A phenylalanine near the start of the target chain, flanked by a proline and a leucine, gave the binding site a conspicuous aromatic landmark. The target was a CdiI immunity protein domain-containing protein from Alphaproteobacteria, possibly a single domain of it, and the binder was a helical miniprotein of 79 residues.

Target sequence: MSDRYTDTPFLRFVDAYVLRAIGHLDTATAAYCDAMVPQLRQSFATAEGGWVEIVERQMKFPPELPGQIRKIWEDGKARFAEGHGEAPDPVQFAMIFVDRNFGRN

Starting binder sequence: SNEALLKLLSKQDMESLRNGSIRFLAIAIREKYGLPDTPENIRKTLEEAEAKISKMTDEEVIEYLQKAMVARVKKLAAQ

Predicted starting complex, target first:
């Protein structure tokens, strides 16, 4: 966990984006992302947008992506619960999802 | 352009993204030609994908990944 973001700070915002899409972004991470907006704006030479909008622009995420991510999560959650008798860990889902689908693997 | 994003990526990050791109392209090749996931087909398509990705600049790799990710997520959501 701690080493995941050391040399790739933008990855934290991508993970947070996925967590937000599935309704599982914790308050501490959300606060961190909000506090980092000035640095994101400077890094990407933009005066506009919060961290969600900046991530969407830089990753070229289409407007339907959060809904698609949410559907993948909800469908997978149902199958996991049936197979394991417990809900899956949303943080682990987000990291695996990002690694598999955004070229981190 | 992706220039600002590229400046935020370490050399290790970029190498990881290239490796991910190779895997994505190898999968796309197997899907396009209907090749089953045998060890031989996986090896051959990884070699073909590596050859293609190695010719791309870092910016071209990022553009490929952005498009491939969107297509992959759309496909997964439709299942």
């Amino acid at each position: 966990m701690s080493d995941r973001y050391t040399d790739t700070p933008f990855l934290r915002f991508v993970d947070a984006y996925v967590l937000r899409a599935i309704g599982h972004l914790d308050t501490a991470t959300a606060a961190y992302c909000d506090a980092m907006v000035p640095q994101l704006r400077q890094s990407f030479a933009t005066a506009e947008g919060g961290w969600v909008e900046i991530v969407e622009r830089q990753m070229k995420f289409p407007p339907e992506l959060p809904g698609q991510i949410r559907k993948i999560w909800e469908d997978g959650k149902a199958r996991f619960a049936e197979g394991h008798g417990e809900a899956p860990d949303p943080v682990q889902f987000a990291m695996i999802f990002v690694d598999r689908n955004f070229g981190r693997n | 352009s992706n220039e600002a994003l590229l400046k935020l990526l370490s050399k290790q990050d970029m190498e990881s993204l290239r490796n991910g791109s190779i895997r994505f392209l190898a999968i796309a090749i197997r899907e396009k030609y209907g090749l089953p996931d045998t060890p031989e087909n996986i090896r051959k398509t990884l070699e073909e994908a590596e050859a293609k990705i190695s010719k791309m600049t870092d910016e071209e790799v990022i553009e490929y990944l952005q498009k491939a990710m969107v297509a992959r997520v759309k496909k997964l959501a439709a299942q």

In the starting design, the binder's first helix lay against target F10, S43 and F44. Its second helix reached target T8 and the stretch from R100 to R104, while its fourth ran from target Q58 past F61 to I72. All the structures and outcomes described here are computed predictions, and none was checked by experiment. Each variant was made from the working design, meaning the best so far, and compared with it.

M69F, in the binder's fourth helix, was predicted to bind far better than the starting design. The methionine had rested against target F61, N101 and F102; the phenylalanine kept those neighbours and also reached target L65 and F97. A broad, rigid ring probably filled this largely aromatic pocket more completely, outweighing the loss of a salt bridge between binder D13 and target R104 and a hydrogen bond between binder R72 and target N101. The change was carried forward.

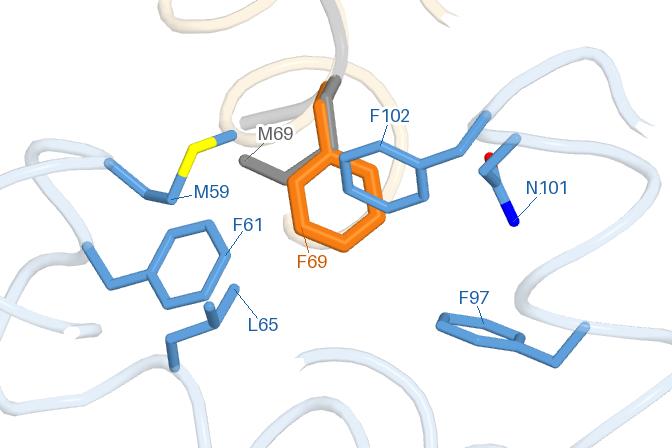
M69F among target M59, F61, L65, F97, N101 and F102, with the old side chain in gray, the new one in orange and target residues in blue. Only one of the repeated predictions is pictured each time, with dashes for its possible hydrogen bonds; a bond that most other predictions lack is treated as absent in the text.

Q12G, in the second helix, ranked higher. The glutamine had leaned on target D7, whereas glycine only grazed D7 and T8, and neighbouring binder D13 gained a backbone-to-backbone hydrogen bond with target D7. Removing the side chain may have let the two main chains settle together. The glycine joined the working design.

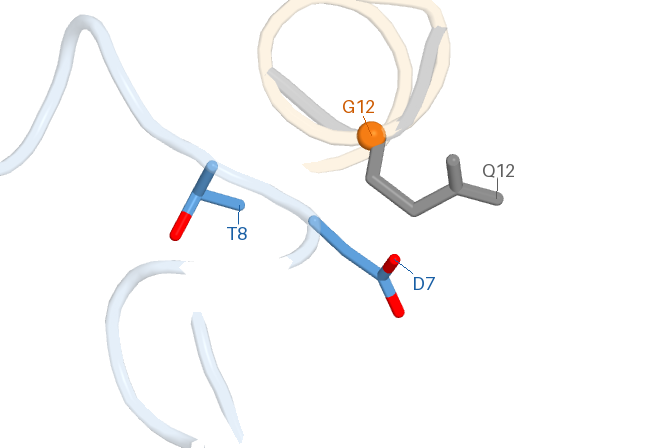
Q12G beside target D7 and T8.

L65H, in the fourth helix, was predicted to be advantageous. Like the leucine, the histidine lay against target F102, but it added a hydrogen bond to the backbone of target N101. A ring that can both pack and hydrogen-bond seemed to suit this spot, although the backbone bond between binder D13 and target D7 disappeared, as did a bond from binder R23 to target R100. The working design now carried M69F, Q12G and L65H.

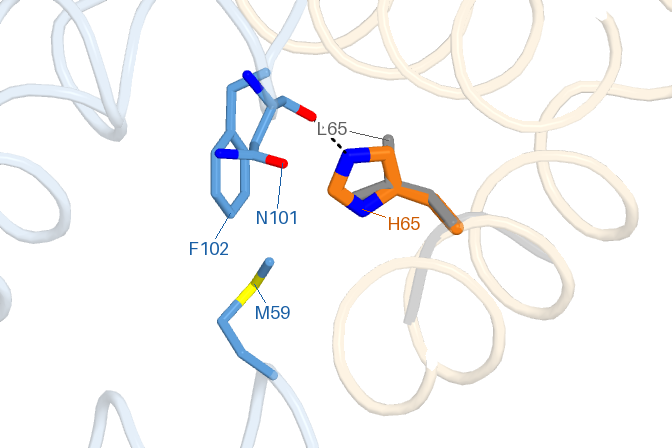
L65H with target M59, N101 and F102.

Q66I, one residue along, ranked far lower. The glutamine had hydrogen-bonded to the backbone of target Q58 while lying along M59 and K60. Isoleucine, whose side chain cannot form hydrogen bonds, kept only M59, and binder H65 lost its bond to target N101. Losing these polar links probably contributed to the drop, and the glutamine stayed.

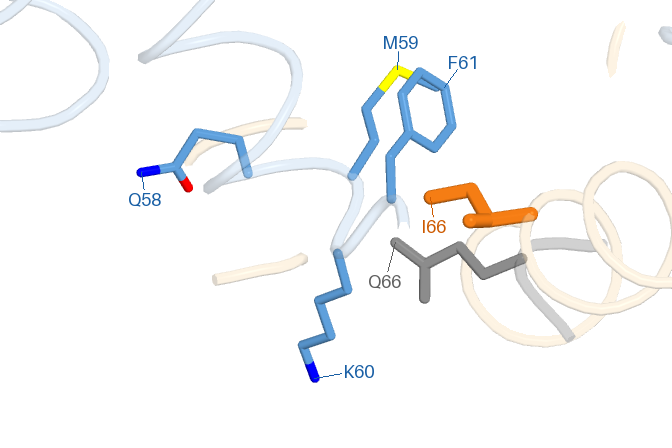
Q66I next to target Q58, M59, K60 and F61.

D13T, in the second helix, was predicted to be highly damaging. The aspartate had touched target T8 and F10 and hydrogen-bonded to the backbone of F10 and L11. With threonine the binder shifted, and the residue instead met target F10, F44 and Q58 without those bonds. A carboxylate is well suited to exposed backbone amides at the start of a helix, so the aspartate likely fixed the binder's position. It was retained.

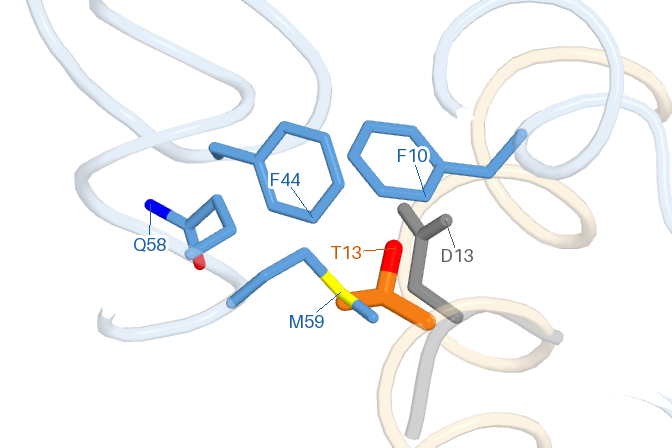
D13T with target F10, F44, Q58 and M59, the old binder laid onto the new pose.

F69Q was far inferior by the score and was set aside. The phenylalanine had been surrounded by target F61, L65, F97, N101 and F102, but with glutamine the binder could not be placed reliably, so no new contacts could be read. Together with the methionine comparison, this suggested a pocket that prefers a large nonpolar ring and is poorly served by a polar amide.

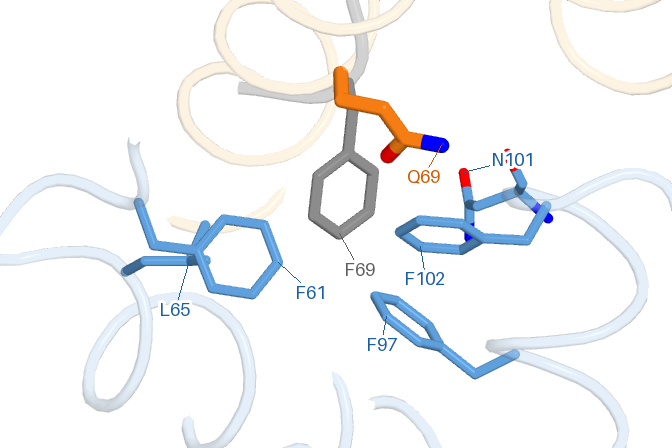
F69Q laid onto the earlier design's pose, with target F61, L65, F97, N101 and F102.

A77K, near the end of the fourth helix, was predicted to be tolerated, ranking about level. The alanine had contacted target Q68 and I72, with its backbone hydrogen-bonded to K71. Lysine lay against all of these but lacked that bond. The longer side chain brought no evident net benefit, and the alanine remained.

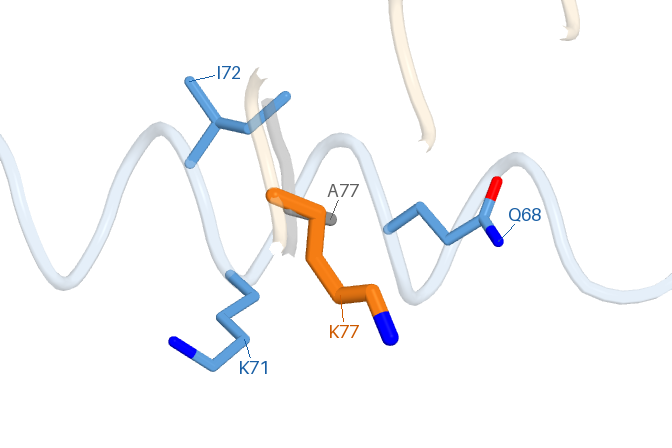
A77K alongside target Q68, K71 and I72.

R23P, in the second helix, was predicted to bind worse. The arginine had sat against target R100 despite their shared positive charge, while proline merely brushed target R104. Binder N19 also lost contact with target G103, and binder H65 switched its hydrogen bond from target N101 to F102. Proline's tendency to distort helices may have cost more than any relief from repulsion, and the change was dropped.

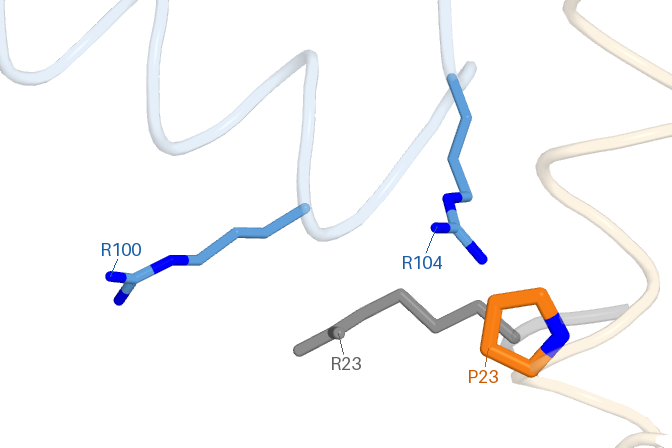
R23P near target R100 and R104.

A77E ranked about the same as the working design. Glutamate preserved the backbone hydrogen bond to target K71, packed against that residue and added a hydrogen bond to Q68, but gave up alanine's contact with I72. Since neither charge made much difference, this position appeared permissive. The change was not adopted.

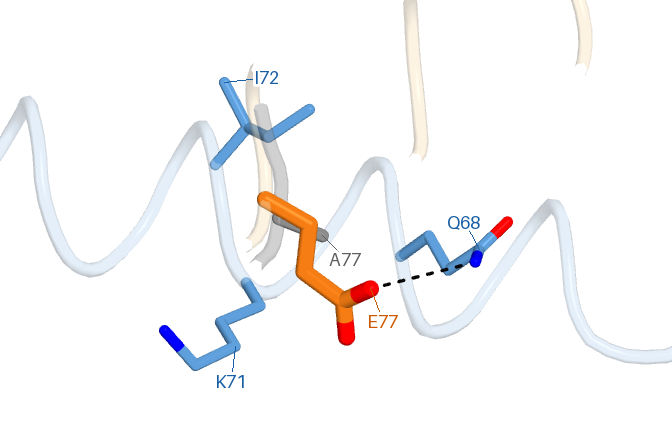
A77E with target Q68, K71 and I72.

L5Y, in the first helix, was predicted to bind far worse. Leucine had nestled among target F10, F44 and M59. Tyrosine lost F44, and binder F69 lost its contact with target L65. The longer, flat side chain with its polar tip probably fitted this hydrophobic patch poorly, so leucine was kept.

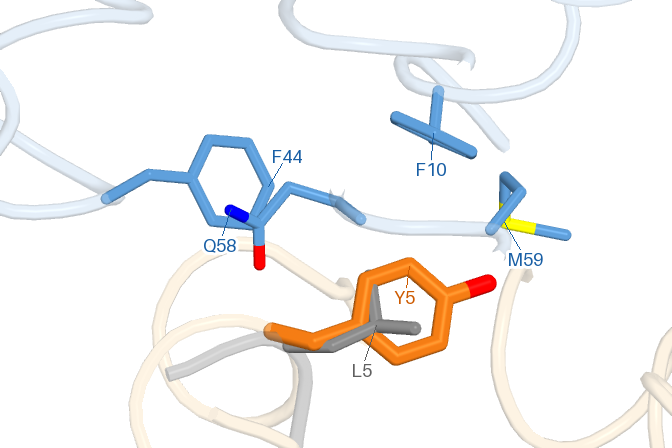
L5Y among target F10, F44, Q58 and M59.

A4L, just beside it, left the ranking essentially unchanged. Alanine and leucine both touched target F44, and binder L8 lost its contact with target F10. The extra hydrophobic bulk found no new partner, and the working design kept its alanine.

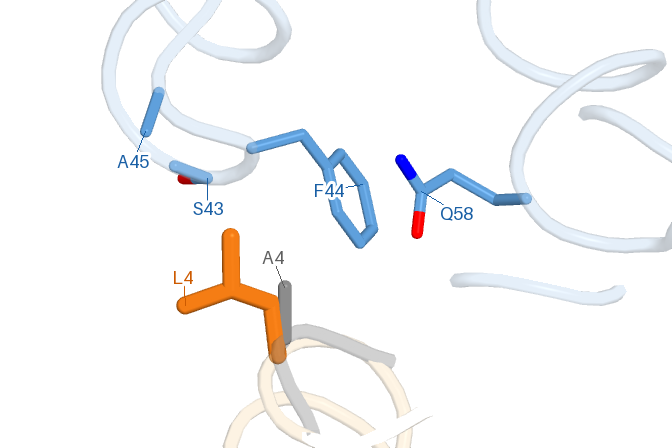
A4L beside target S43, F44, A45 and Q58.

S21V, in the second helix, ranked far lower and was discarded. Neither residue made a lasting contact with the target, so direct contacts did not explain the result. The binder nevertheless shifted, and its S10 lost hold of target D7 and P9. The branched valine may have disturbed the binder's own helix or its internal packing.

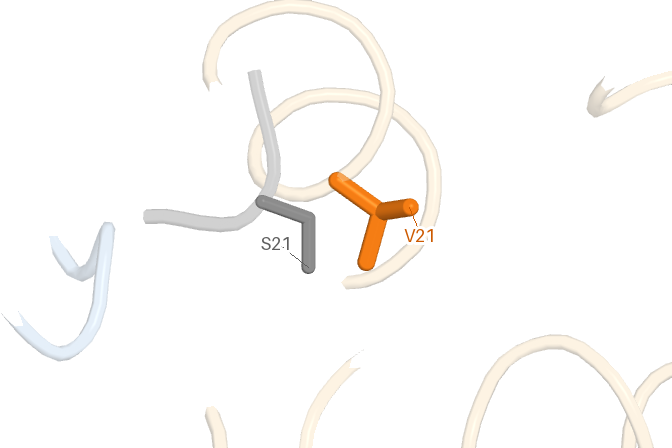
S21V on the binder, with no target residue close enough to be drawn.

V70I, in the fourth helix, was neither superior nor inferior by the score. Both side chains rested on target P62, and isoleucine's additional carbon reached nothing new. Either branched hydrophobic residue seemed adequate to cover the proline ring, and valine stayed.

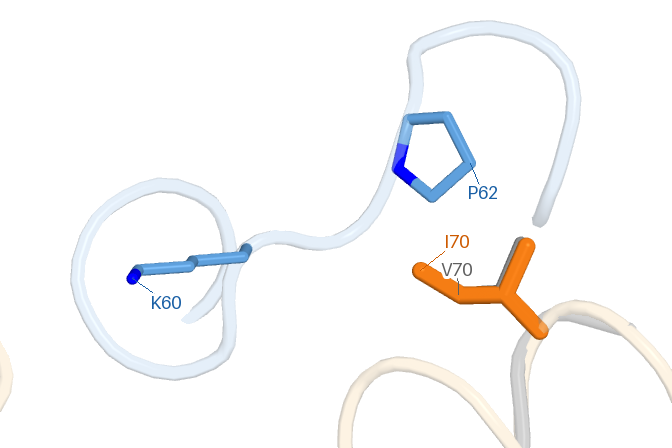
V70I next to target K60 and P62.

L5V was predicted to be severely damaging. Valine still touched target F44 and picked up Q58, but lost F10 and M59; binder F69 again lost target L65. With both a smaller and a larger replacement faring badly, leucine's particular length and shape seemed necessary to span the patch. It remained in place.

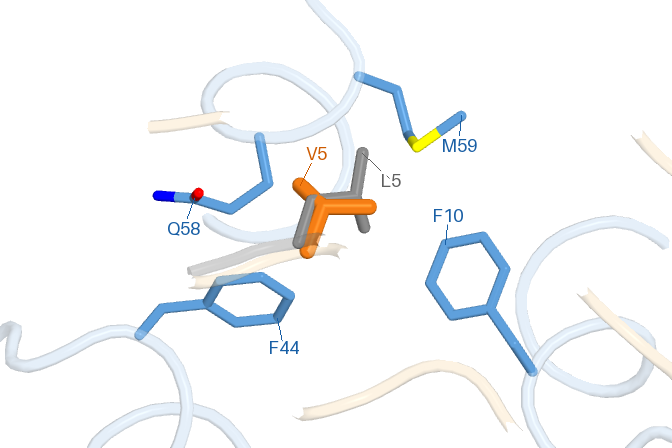
L5V with target F10, F44, Q58 and M59.

Q66R was predicted to bind far worse. Arginine retained glutamine's hydrogen bond to target Q58 and its packing against M59 and K60, but placed a positive charge near K60. Binder E63 gained a salt bridge to that lysine, yet, as with isoleucine, binder H65 lost its bond to target N101 and binder N19 left target G103. The Q58 bond alone thus seemed insufficient, and the neutral, more compact glutamine was kept.

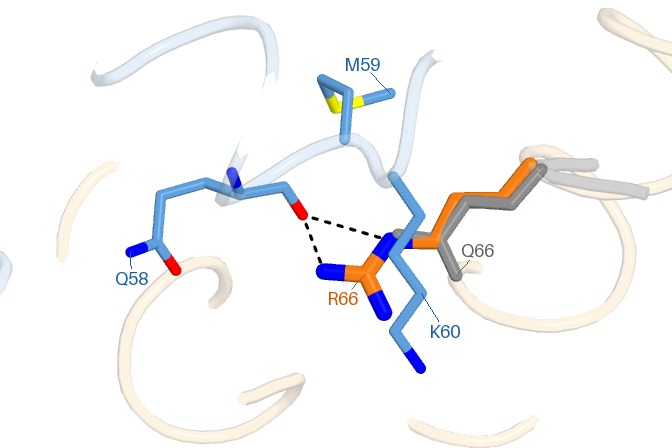
Q66R beside target Q58, M59 and K60.

G12L was far inferior by the score. Where glycine had lightly skimmed target D7 and T8, leucine met target M59 and F102 in a shifted complex. Binder A4 and L5 came away from target F44, and L5 from target F10 as well. Since glutamine had also ranked below glycine, the likely reading was that a sizeable side chain hinders close approach here. Glycine was retained.

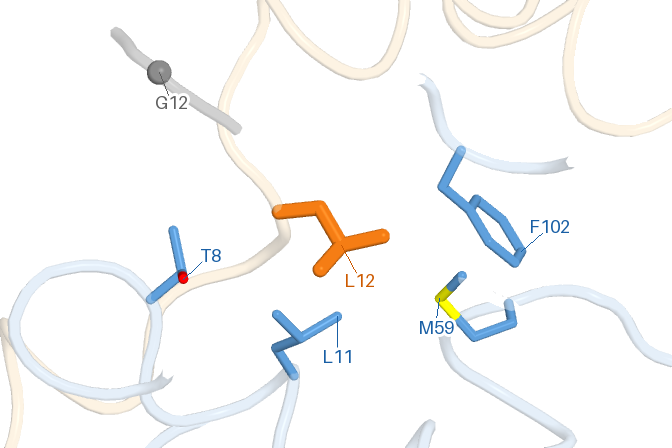
G12L with target T8, L11, M59 and F102, the old binder laid onto the new pose.

F24D, in the second helix, ranked lower. The ring had covered target N101, whereas aspartate found no stable partner on the target. Hydrogen bonds appeared from binder D13 to target D7 and from binder R72 to target N101, but apparently did not make up for the lost packing. The phenylalanine stayed.

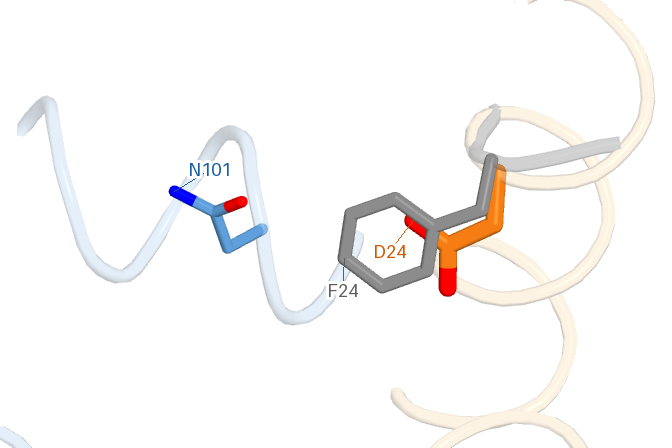
F24D near target N101.

S10M, in the loop after the binder's first helix, was predicted to be strongly damaging. Methionine kept serine's contact with target P9 but lost its hydrogen bond to the backbone of D7. Although binder G12 gained a backbone bond to that aspartate, binder L8 lost target S43 and binder F69 lost target L65. The small hydroxyl probably helped seat the loop, and serine was kept.

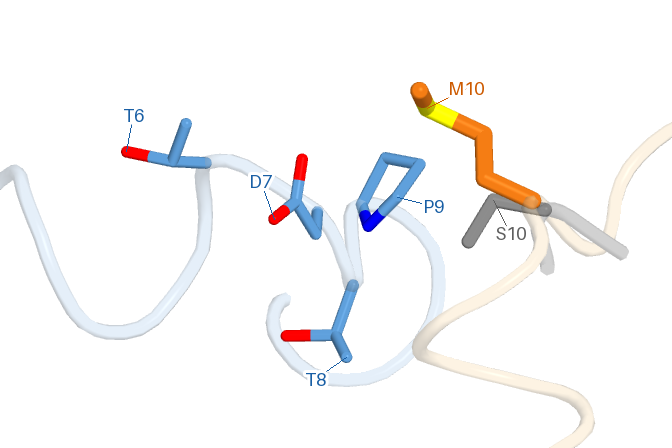
S10M alongside target T6, D7, T8 and P9.

L9G, in the same loop, ranked far lower and was not taken up. Leucine had pressed against target F10; glycine made no sustained contact, and binder L5 also lost target F10 and M59. Removing the side chain likely both uncovered the aromatic ring and loosened the loop.

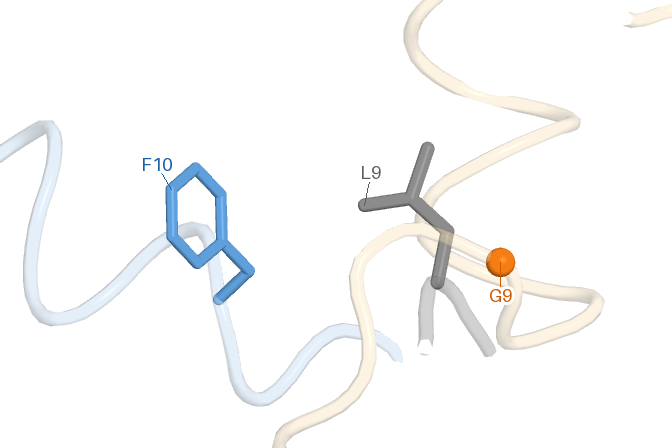
L9G beside target F10.

The best design overall combined M69F, Q12G and L65H. It was predicted to bind far better than the starting design, and its interface was modelled with confidence.

Final binder sequence: SNEALLKLLSKGDMESLRNGSIRFLAIAIREKYGLPDTPENIRKTLEEAEAKISKMTDEEVIEYHQKAFVARVKKLAAQ

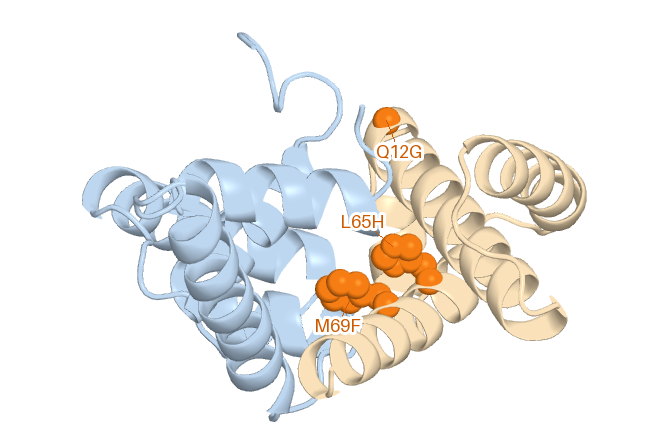
The whole final complex, with the target in pale blue, the binder in pale orange and the side chains that differ from the start as orange spheres.

For this target, the predictions favor a binder that fits two hydrophobic regions closely. Phenylalanine at binder position 69 suits the pocket lined by target F61, L65, F97 and F102. Leucine at binder position 5 spans target F10, F44 and M59, with a second leucine at position 9 covering target F10. Phenylalanine at binder position 24 adds support against target N101.

Around these regions, the predictions favor polar side chains that hydrogen-bond to the target's backbone: binder S10 to target D7, binder D13 to target F10 and L11, binder H65 to target N101, and binder Q66 to target Q58. They also favor glycine at binder position 12 and serine at 21, though neither offers much direct contact. Binder positions 4, 70 and 77 accepted the replacements tried without predicted gain. The changes to avoid in the binder are a polar amide at 69, resizing the leucines at 5 or 9, removing the backbone-binding groups, positive charge at 66, added bulk at 12 or 21, proline at 23 and aspartate at 24.